Target, the ribosomal maturation protein DarP from Pseudomonadota: MNNDQYDCYEGENEEDFGPSKSQIKREMEALQALGEQLIELPPGQLDKLPLGGRIKQEILECGRLKAREAIRRQKQLIGKLMRGEDADAVSQALKEFDTNSVEHARRLHLIERWRDRLLQEGKTALTEFINHYPEADVQQLRQAIRQAGKELQSQKNTGQHKKLFRLIKSIAETATGENGQVDRQSQPDGRTR

Starting minibinder: MSYFLLDIEELEEAIRYLRRYFKRKGMPPTLLNVYSVMDAYFRKRGIDFTSRDFLNIYWAVVE

This is the structural model for those sequences.
Amino acid sequence: MNNDQYDCYEGENEEDFGPSKSQIKREMEALQALGEQLIELPPGQLDKLPLGGRIKQEILECGRLKAREAIRRQKQLIGKLMRGEDADAVSQALKEFDTNSVEHARRLHLIERWRDRLLQEGKTALTEFINHYPEADVQQLRQAIRQAGKELQSQKNTGQHKKLFRLIKSIAETATGENGQVDRQSQPDGRTR
Amino acid sequence: MSYFLLDIEELEEAIRYLRRYFKRKGMPPTLLNVYSVMDAYFRKRGIDFTSRDFLNIYWAVVE
Repeated sequence: MNNDQYDCYEGENEEDFGPSKSQIKREMEALQALGEQLIELPPGQLDKLPLGGRIKQEILECGRLKAREAIRRQKQLIGKLMRGEDADAVSQALKEFDTNSVEHARRLHLIERWRDRLLQEGKTALTEFINHYPEADVQQLRQAIRQAGKELQSQKNTGQHKKLFRLIKSIAETATGENGQVDRQSQPDGRTR
Repeated sequence: MSYFLLDIEELEEAIRYLRRYFKRKGMPPTLLNVYSVMDAYFRKRGIDFTSRDFLNIYWAVVE
């Protein structure tokens, strides 16, 4: 019971002759996740990544497939082919092309958080929002908050939550000089510079 | 088709956990290492994530 069982289980620790089955599975999952993001790239951006010609061809082919089973098989092939690529280098290069997308998503999450706070916390959140965005039209914002709160109570979709979201987004973008376009020159709300 | 499933609190908490994990262990935050630790973290909490969530966390952790 003692060391003989532990020796069996620990034989892989010190003399790493290869990855375990769990490590192989996680490697494939990580590579497949990266591949899924590559499949969604425009061809022009894909072409600029440090990828081999074969895997680029298979990624483009995936975008032409229509049958769900064929797409699933193609995604698995792409993940397998990623083993022959420098996945960390590809991931870092992808970040450079997808930076607007990532920063855009982060901003949308911030706007969603403000919307939820304005609906849940009332005057407290409104005061904090106006302190952060002093150029906001307070009366327009109050009206939008009331209408979205009314929509939530009635359980009817009248678009008021979307209207409130768009208003908050507009206020935040005007404060940073982002007039419907997000780029790296228009830095975020000053939290990180 | 790319989308985020995690809300901002789940995202920020995972990033903090992973940054602390890799600093404490002295382990390089490679794509594989981040995925492995992140997957275990979310699996224990019963939280699903997308490939977009993963890459977003990965980029934040390797900074």

All structures and outcomes below were computed, and none was confirmed by experiment.

## Step 1: I8→Y/Y58→H

Binder I8, in helix 1, had no steady contact; Y58, in helix 3, hydrogen-bonded to target D88 and packed against S91. Introducing I8→Y/Y58→H improved predicted binding, and this became the template. Y8 packed against target L108, H109 and E112, while H58 and binder W59 hydrogen-bonded to S91. The longer aromatic side chain plausibly reached unused surface, though either mutation could have contributed.

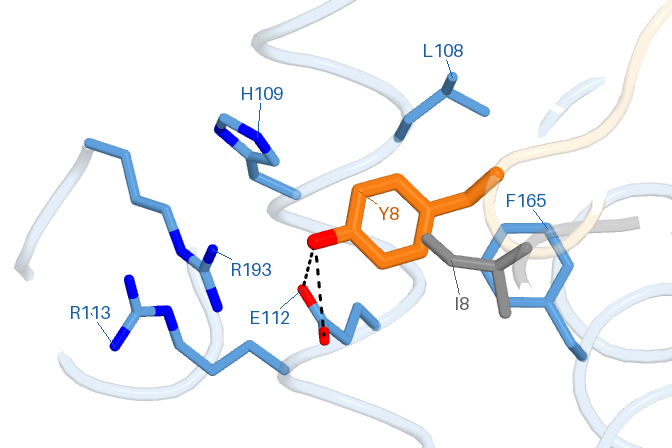
I8→Y near target L108, H109 and E112, with the old side chain gray, the new one orange and target residues blue. In every panel, a dashed line is a polar contact in that particular model; the description keeps to bonds found in a majority of the models.

## Step 2: Y21→N/R52→Y

Y21, in helix 1, grazed target G11 and E15; R52, in helix 3, hydrogen-bonded to Q37 and formed a salt bridge with D98. The variant was predicted to bind far worse. N21 made no steady contact. Y52 met target Q37 and E40, but binder S2 lost its hydrogen bonds to both. Removing a positive charge from this acidic neighborhood may have hurt.

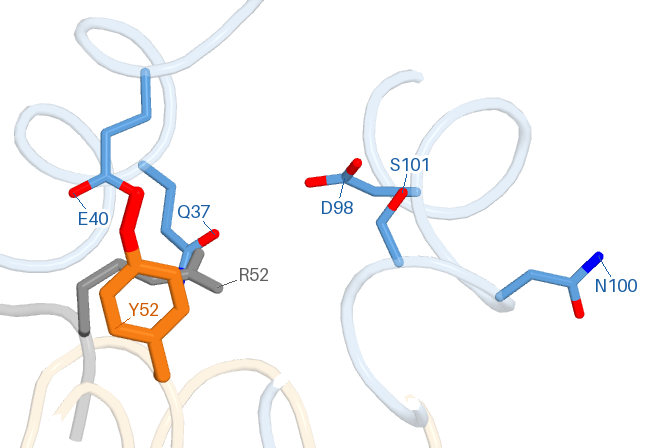
R52→Y beside target Q37, E40 and D98.

## Step 3: Y8→H/E63→Y

Y8 rested on target L108, H109 and E112, and the terminal E63 paired with K95. Modelled in complex, the variant seemed a weaker binder. H8 only brushed the target, and Y63 traded the salt bridge for packing on Q92 and K95 and a hydrogen bond to Q92. Histidine was perhaps too small and polar to replace tyrosine.

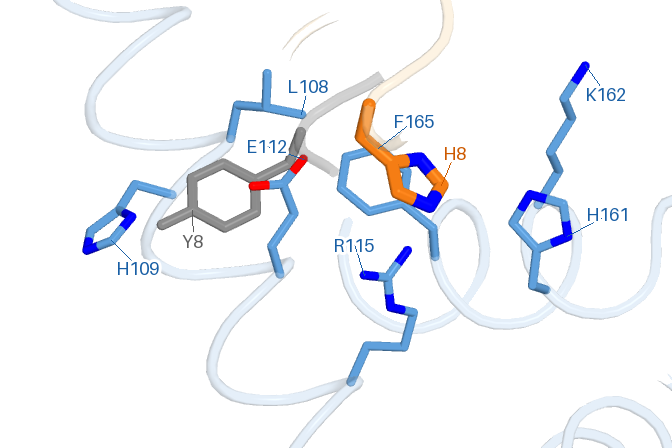
Y8→H near target L108, E112 and F165.

## Step 4: Y8→K/L11→Y

Y8 lay against the target's L108 patch, while L11, also in helix 1, had no steady partner. Following Y8→K/L11→Y, the modelled complex was less stable. The binder shifted and neither new residue held a contact, suggesting that a ring at 11 could not substitute for one at 8.

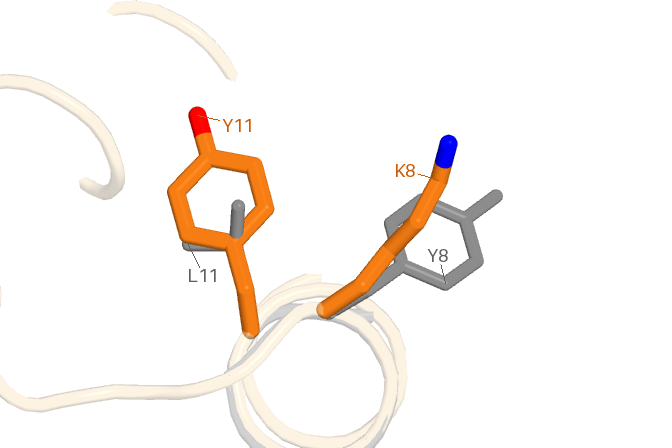
Y8→K/L11→Y, with the old binder overlaid on the new pose and no target residue close enough to draw.

## Step 5: F4→W/Y8→W

F4, in the N-terminal loop, packed against target S101 and H104, and Y8 against L108, H109 and E112. Once both became tryptophan, the predicted interaction weakened. W4 touched target S101 and A105; W8 touched A105 and hydrogen-bonded to H109, but left L108. The bulkier rings may have forced a poorer fit.

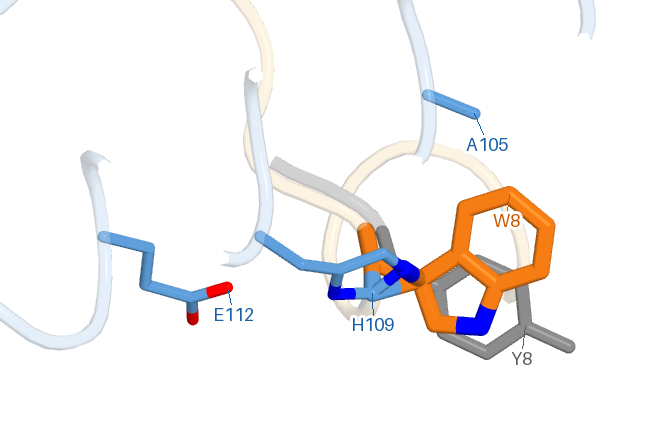
Y8→W near target A105, H109 and E112, with the old binder overlaid on the new pose.

## Step 6: M1→Q/N56→Y

The terminal M1 skimmed target E40, and N56, in helix 3, skimmed S101. Against the template, M1→Q/N56→Y was predicted to give a better binder, and it was carried forward. Q1 made a backbone hydrogen bond to target Q37. Y56 covered S101, H104 and A105, probably burying surface that asparagine could not reach, although binder F4 lost S101.

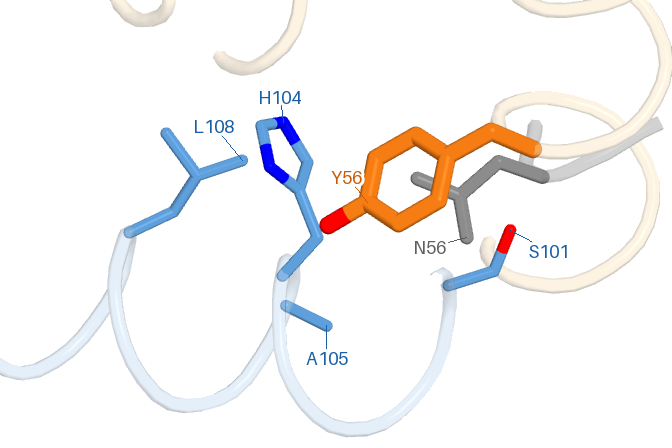
N56→Y beside target S101, H104 and A105.

## Step 7: L32→I/A60→M

L32, in helix 2, packed against target E27 and L31; A60, in helix 3, had no steady contact. Introducing L32→I/A60→M improved computed binding, giving a new template. I32 kept only E27, whereas M60 reached target A105, L108 and H109. In the shifted pose, binder Y3 gained D98 and N100, while R52 lost D98. Methionine filling a partly nonpolar gap was a plausible, unisolated cause.

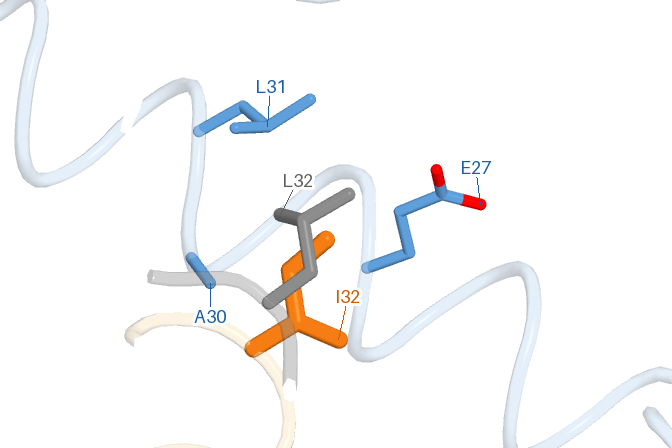
L32→I beside target E27, A30 and L31.

## Step 8: R43→L/F54→D

R43, in helix 2, sat near the like-charged target R26; F54, in helix 3, packed against A30 and A33. The variant was predicted to bind much worse. L43 had no steady contact, D54 hardly reached A33, and binder Y35 lost its hydrogen bond to E29. A short, charged side chain probably made a poor cover for two alanines.

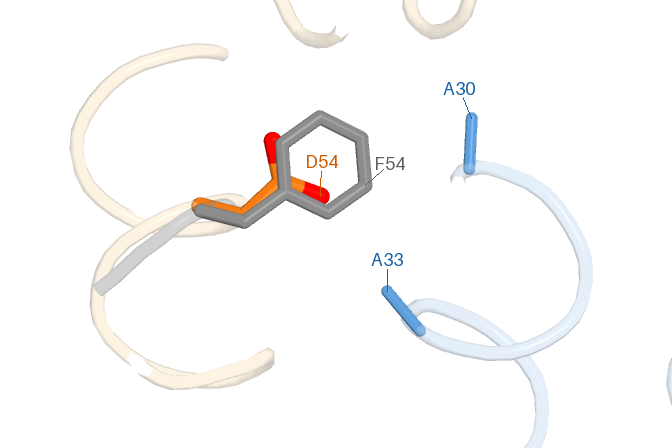
F54→D facing target A30 and A33.

## Step 9: L11→R/R43→E

L11 now grazed target H104, and R43 still faced R26. In the model, the variant seemed no different as a binder, so the template stayed. R11 brushed target L108, and E43 formed a salt bridge with R26. Binder Y3 lost its contacts as R52 regained D98, so gains and losses may have cancelled.

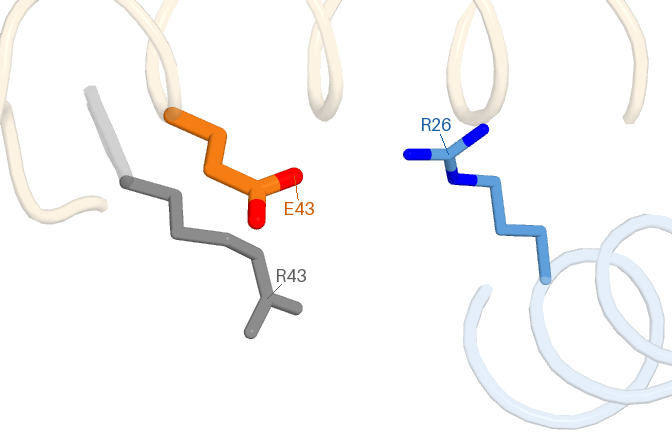
R43→E beside target R26.

## Step 10: L11→P/L55→F

L11 lay at the edge of target H104; L55, in helix 3, packed against L34 and Q37. Following L11→P/L55→F, the modelled complex was far less stable. P11 had no steady contact, while F55 kept both partners and added A33. Proline, lacking a backbone NH, may have disrupted helix 1, though crowding by F55 was also possible.

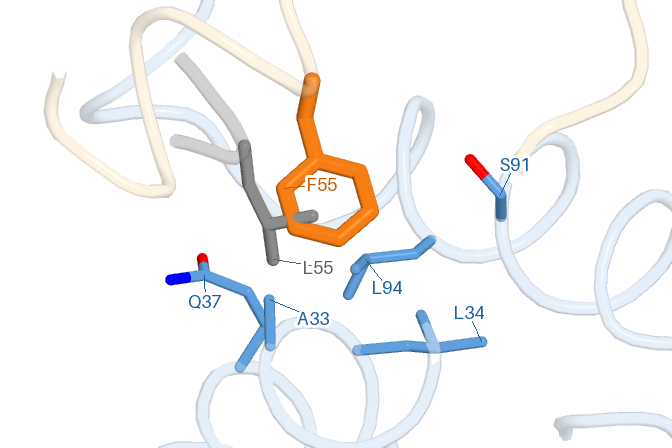
L55→F among target A33, L34 and Q37.

## Step 11: S36→I/V62→A

S36, in helix 2, and V62, in helix 3, lightly touched target R26 and Q92, respectively. Once S36→I/V62→A was introduced, the predicted interaction persisted about unaltered, and the template was retained. I36 skimmed target Q23 and R26, and A62 made no steady contact. Both positions appeared peripheral.

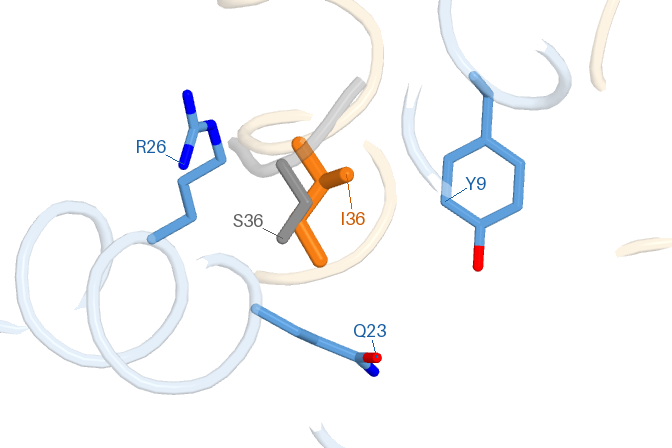
S36→I near target Q23 and R26.

## Step 12: F4→E/E12→D

F4 again rested on target S101 and H104. E12, in helix 1, packed against L108 and F165 and paired with R115, near the like-charged E112. The mutations were predicted to leave binding about unchanged and were not kept. E4 lost contact, but D12 preserved the salt bridge and F165 packing. Apparently F4 was dispensable here and a shorter acid sufficed.

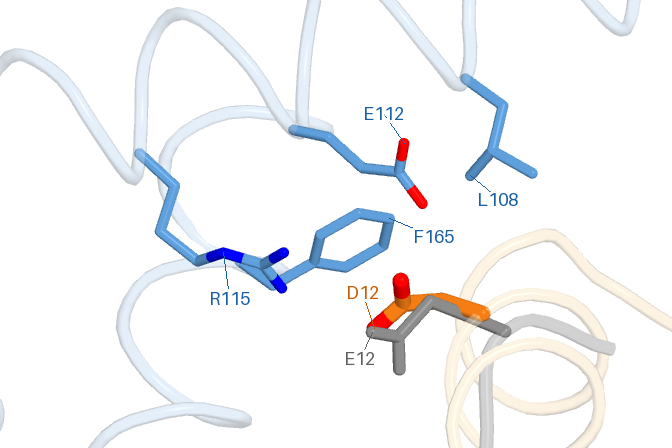
E12→D near target L108, E112, R115 and F165.

## Step 13: E12→L/S51→M

E12 paired with target R115; S51, in helix 3, packed against A33 and Q37 and hydrogen-bonded to E36. Introducing E12→L/S51→M brought a large decline in predicted binding. Neither replacement held a contact, and binder E9 came off target R166. Unlike aspartate, leucine could not keep the salt bridge, but methionine may also have been too bulky for the serine's site.

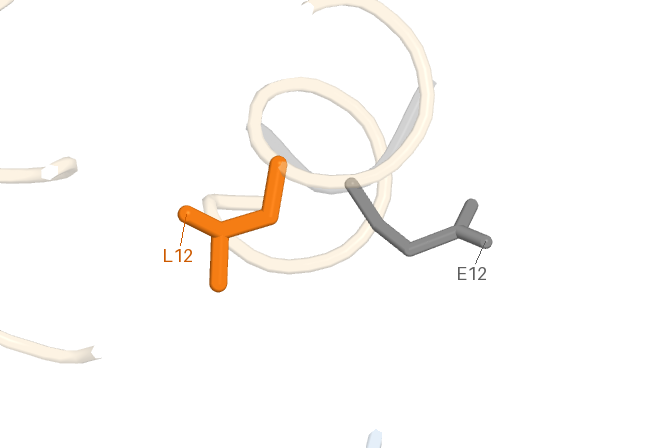
E12→L, with the old binder overlaid on the new pose and no target residue close enough to draw.

## Step 14: Y3→H/Y56→H

Y3, in the N-terminal loop, touched target D98 and N100. Y56 covered S101, H104 and A105, hydrogen-bonding to the last two. The variant was predicted to bind about as well and was not adopted. Neither histidine held a contact, while binder R52 regained D98 and H58 regained S91. The contacts did not readily explain this tolerance.

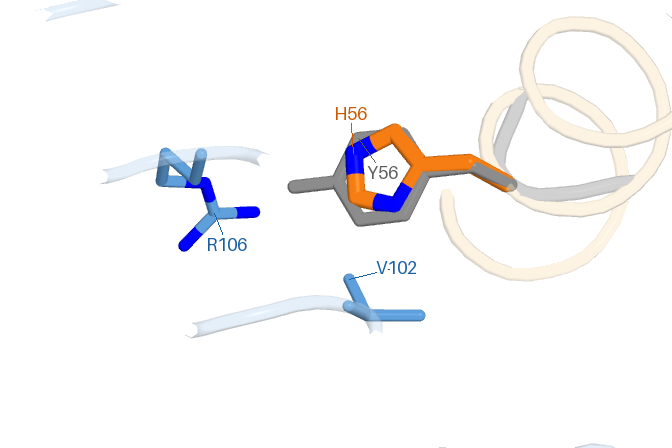
Y56→H near target V102 and R106, with the old binder overlaid on the new pose.

## Step 15: Y8→N/I32→M

Y8 now nestled among target H104, L108, I111, F165 and K169, hydrogen-bonding to the L108 backbone; I32 touched E27. Modelled in complex, the variant seemed a far weaker binder. M32 kept target E27 and added L31, but N8 made no steady contact. Vacating this largely hydrophobic site was the likelier cause.

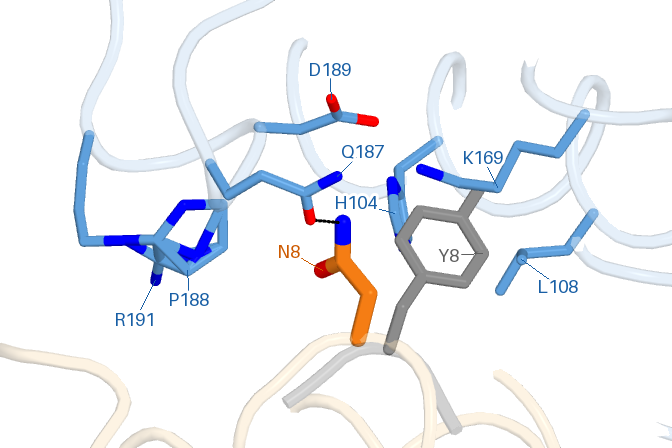
Y8→N near target H104, L108 and K169.

## Step 16: E13→R/R16→I

In helix 1, E13 paired with target K162, while R16 packed against H161 near the like-charged R115. Following E13→R/R16→I, the modelled complex was about equally stable, and the template stood. Neither new residue held a contact. Losing a repulsion may have offset losing a salt bridge.

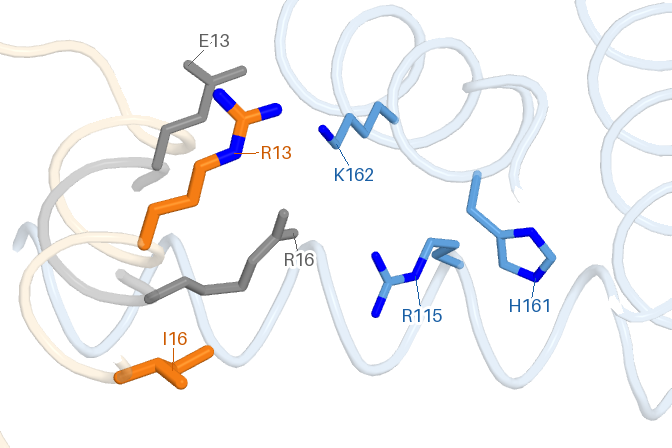
E13→R/R16→I near target R115, H161 and K162.

## The final design

The best design came from step 7, carried M1→Q/I8→Y/L32→I/N56→Y/Y58→H/A60→M, and was predicted to bind far better than the start, with a confidently modelled interface.

Final sequence: QSYFLLDYEELEEAIRYLRRYFKRKGMPPTLINVYSVMDAYFRKRGIDFTSRDFLYIHWMVVE

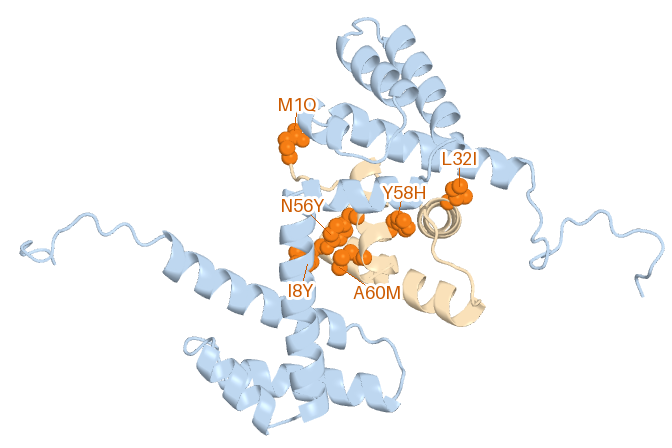
The final complex, with the target pale blue, the binder pale orange and side chains that differ from the start as orange spheres.

## What the predictions favored

On binder helix 1, the predictions favored tyrosine at 8, against target L108, I111 and F165; every variant replacing it fared worse. An acid at 12, glutamate or aspartate, suited target R115.

On helix 3, they favored a hydrophobic ring at 54 over target A30 and A33, a small polar residue at 51 near E36, arginine at 52 near E40 and D98, and methionine at 60 against A105 and L108. L55 and W59 provided further packing, as did Y35 on helix 2, though W59 and Y35 were never varied. Tyrosine at 56 added contacts but appeared replaceable.

Variants with proline in helix 1, a charge at 54, tyrosine at 52, or nonpolar residues at both 12 and 51 were strongly disfavored, while positions 36 and 62 seemed tolerant. Because mutations always came in pairs, each single-position preference remained an inference.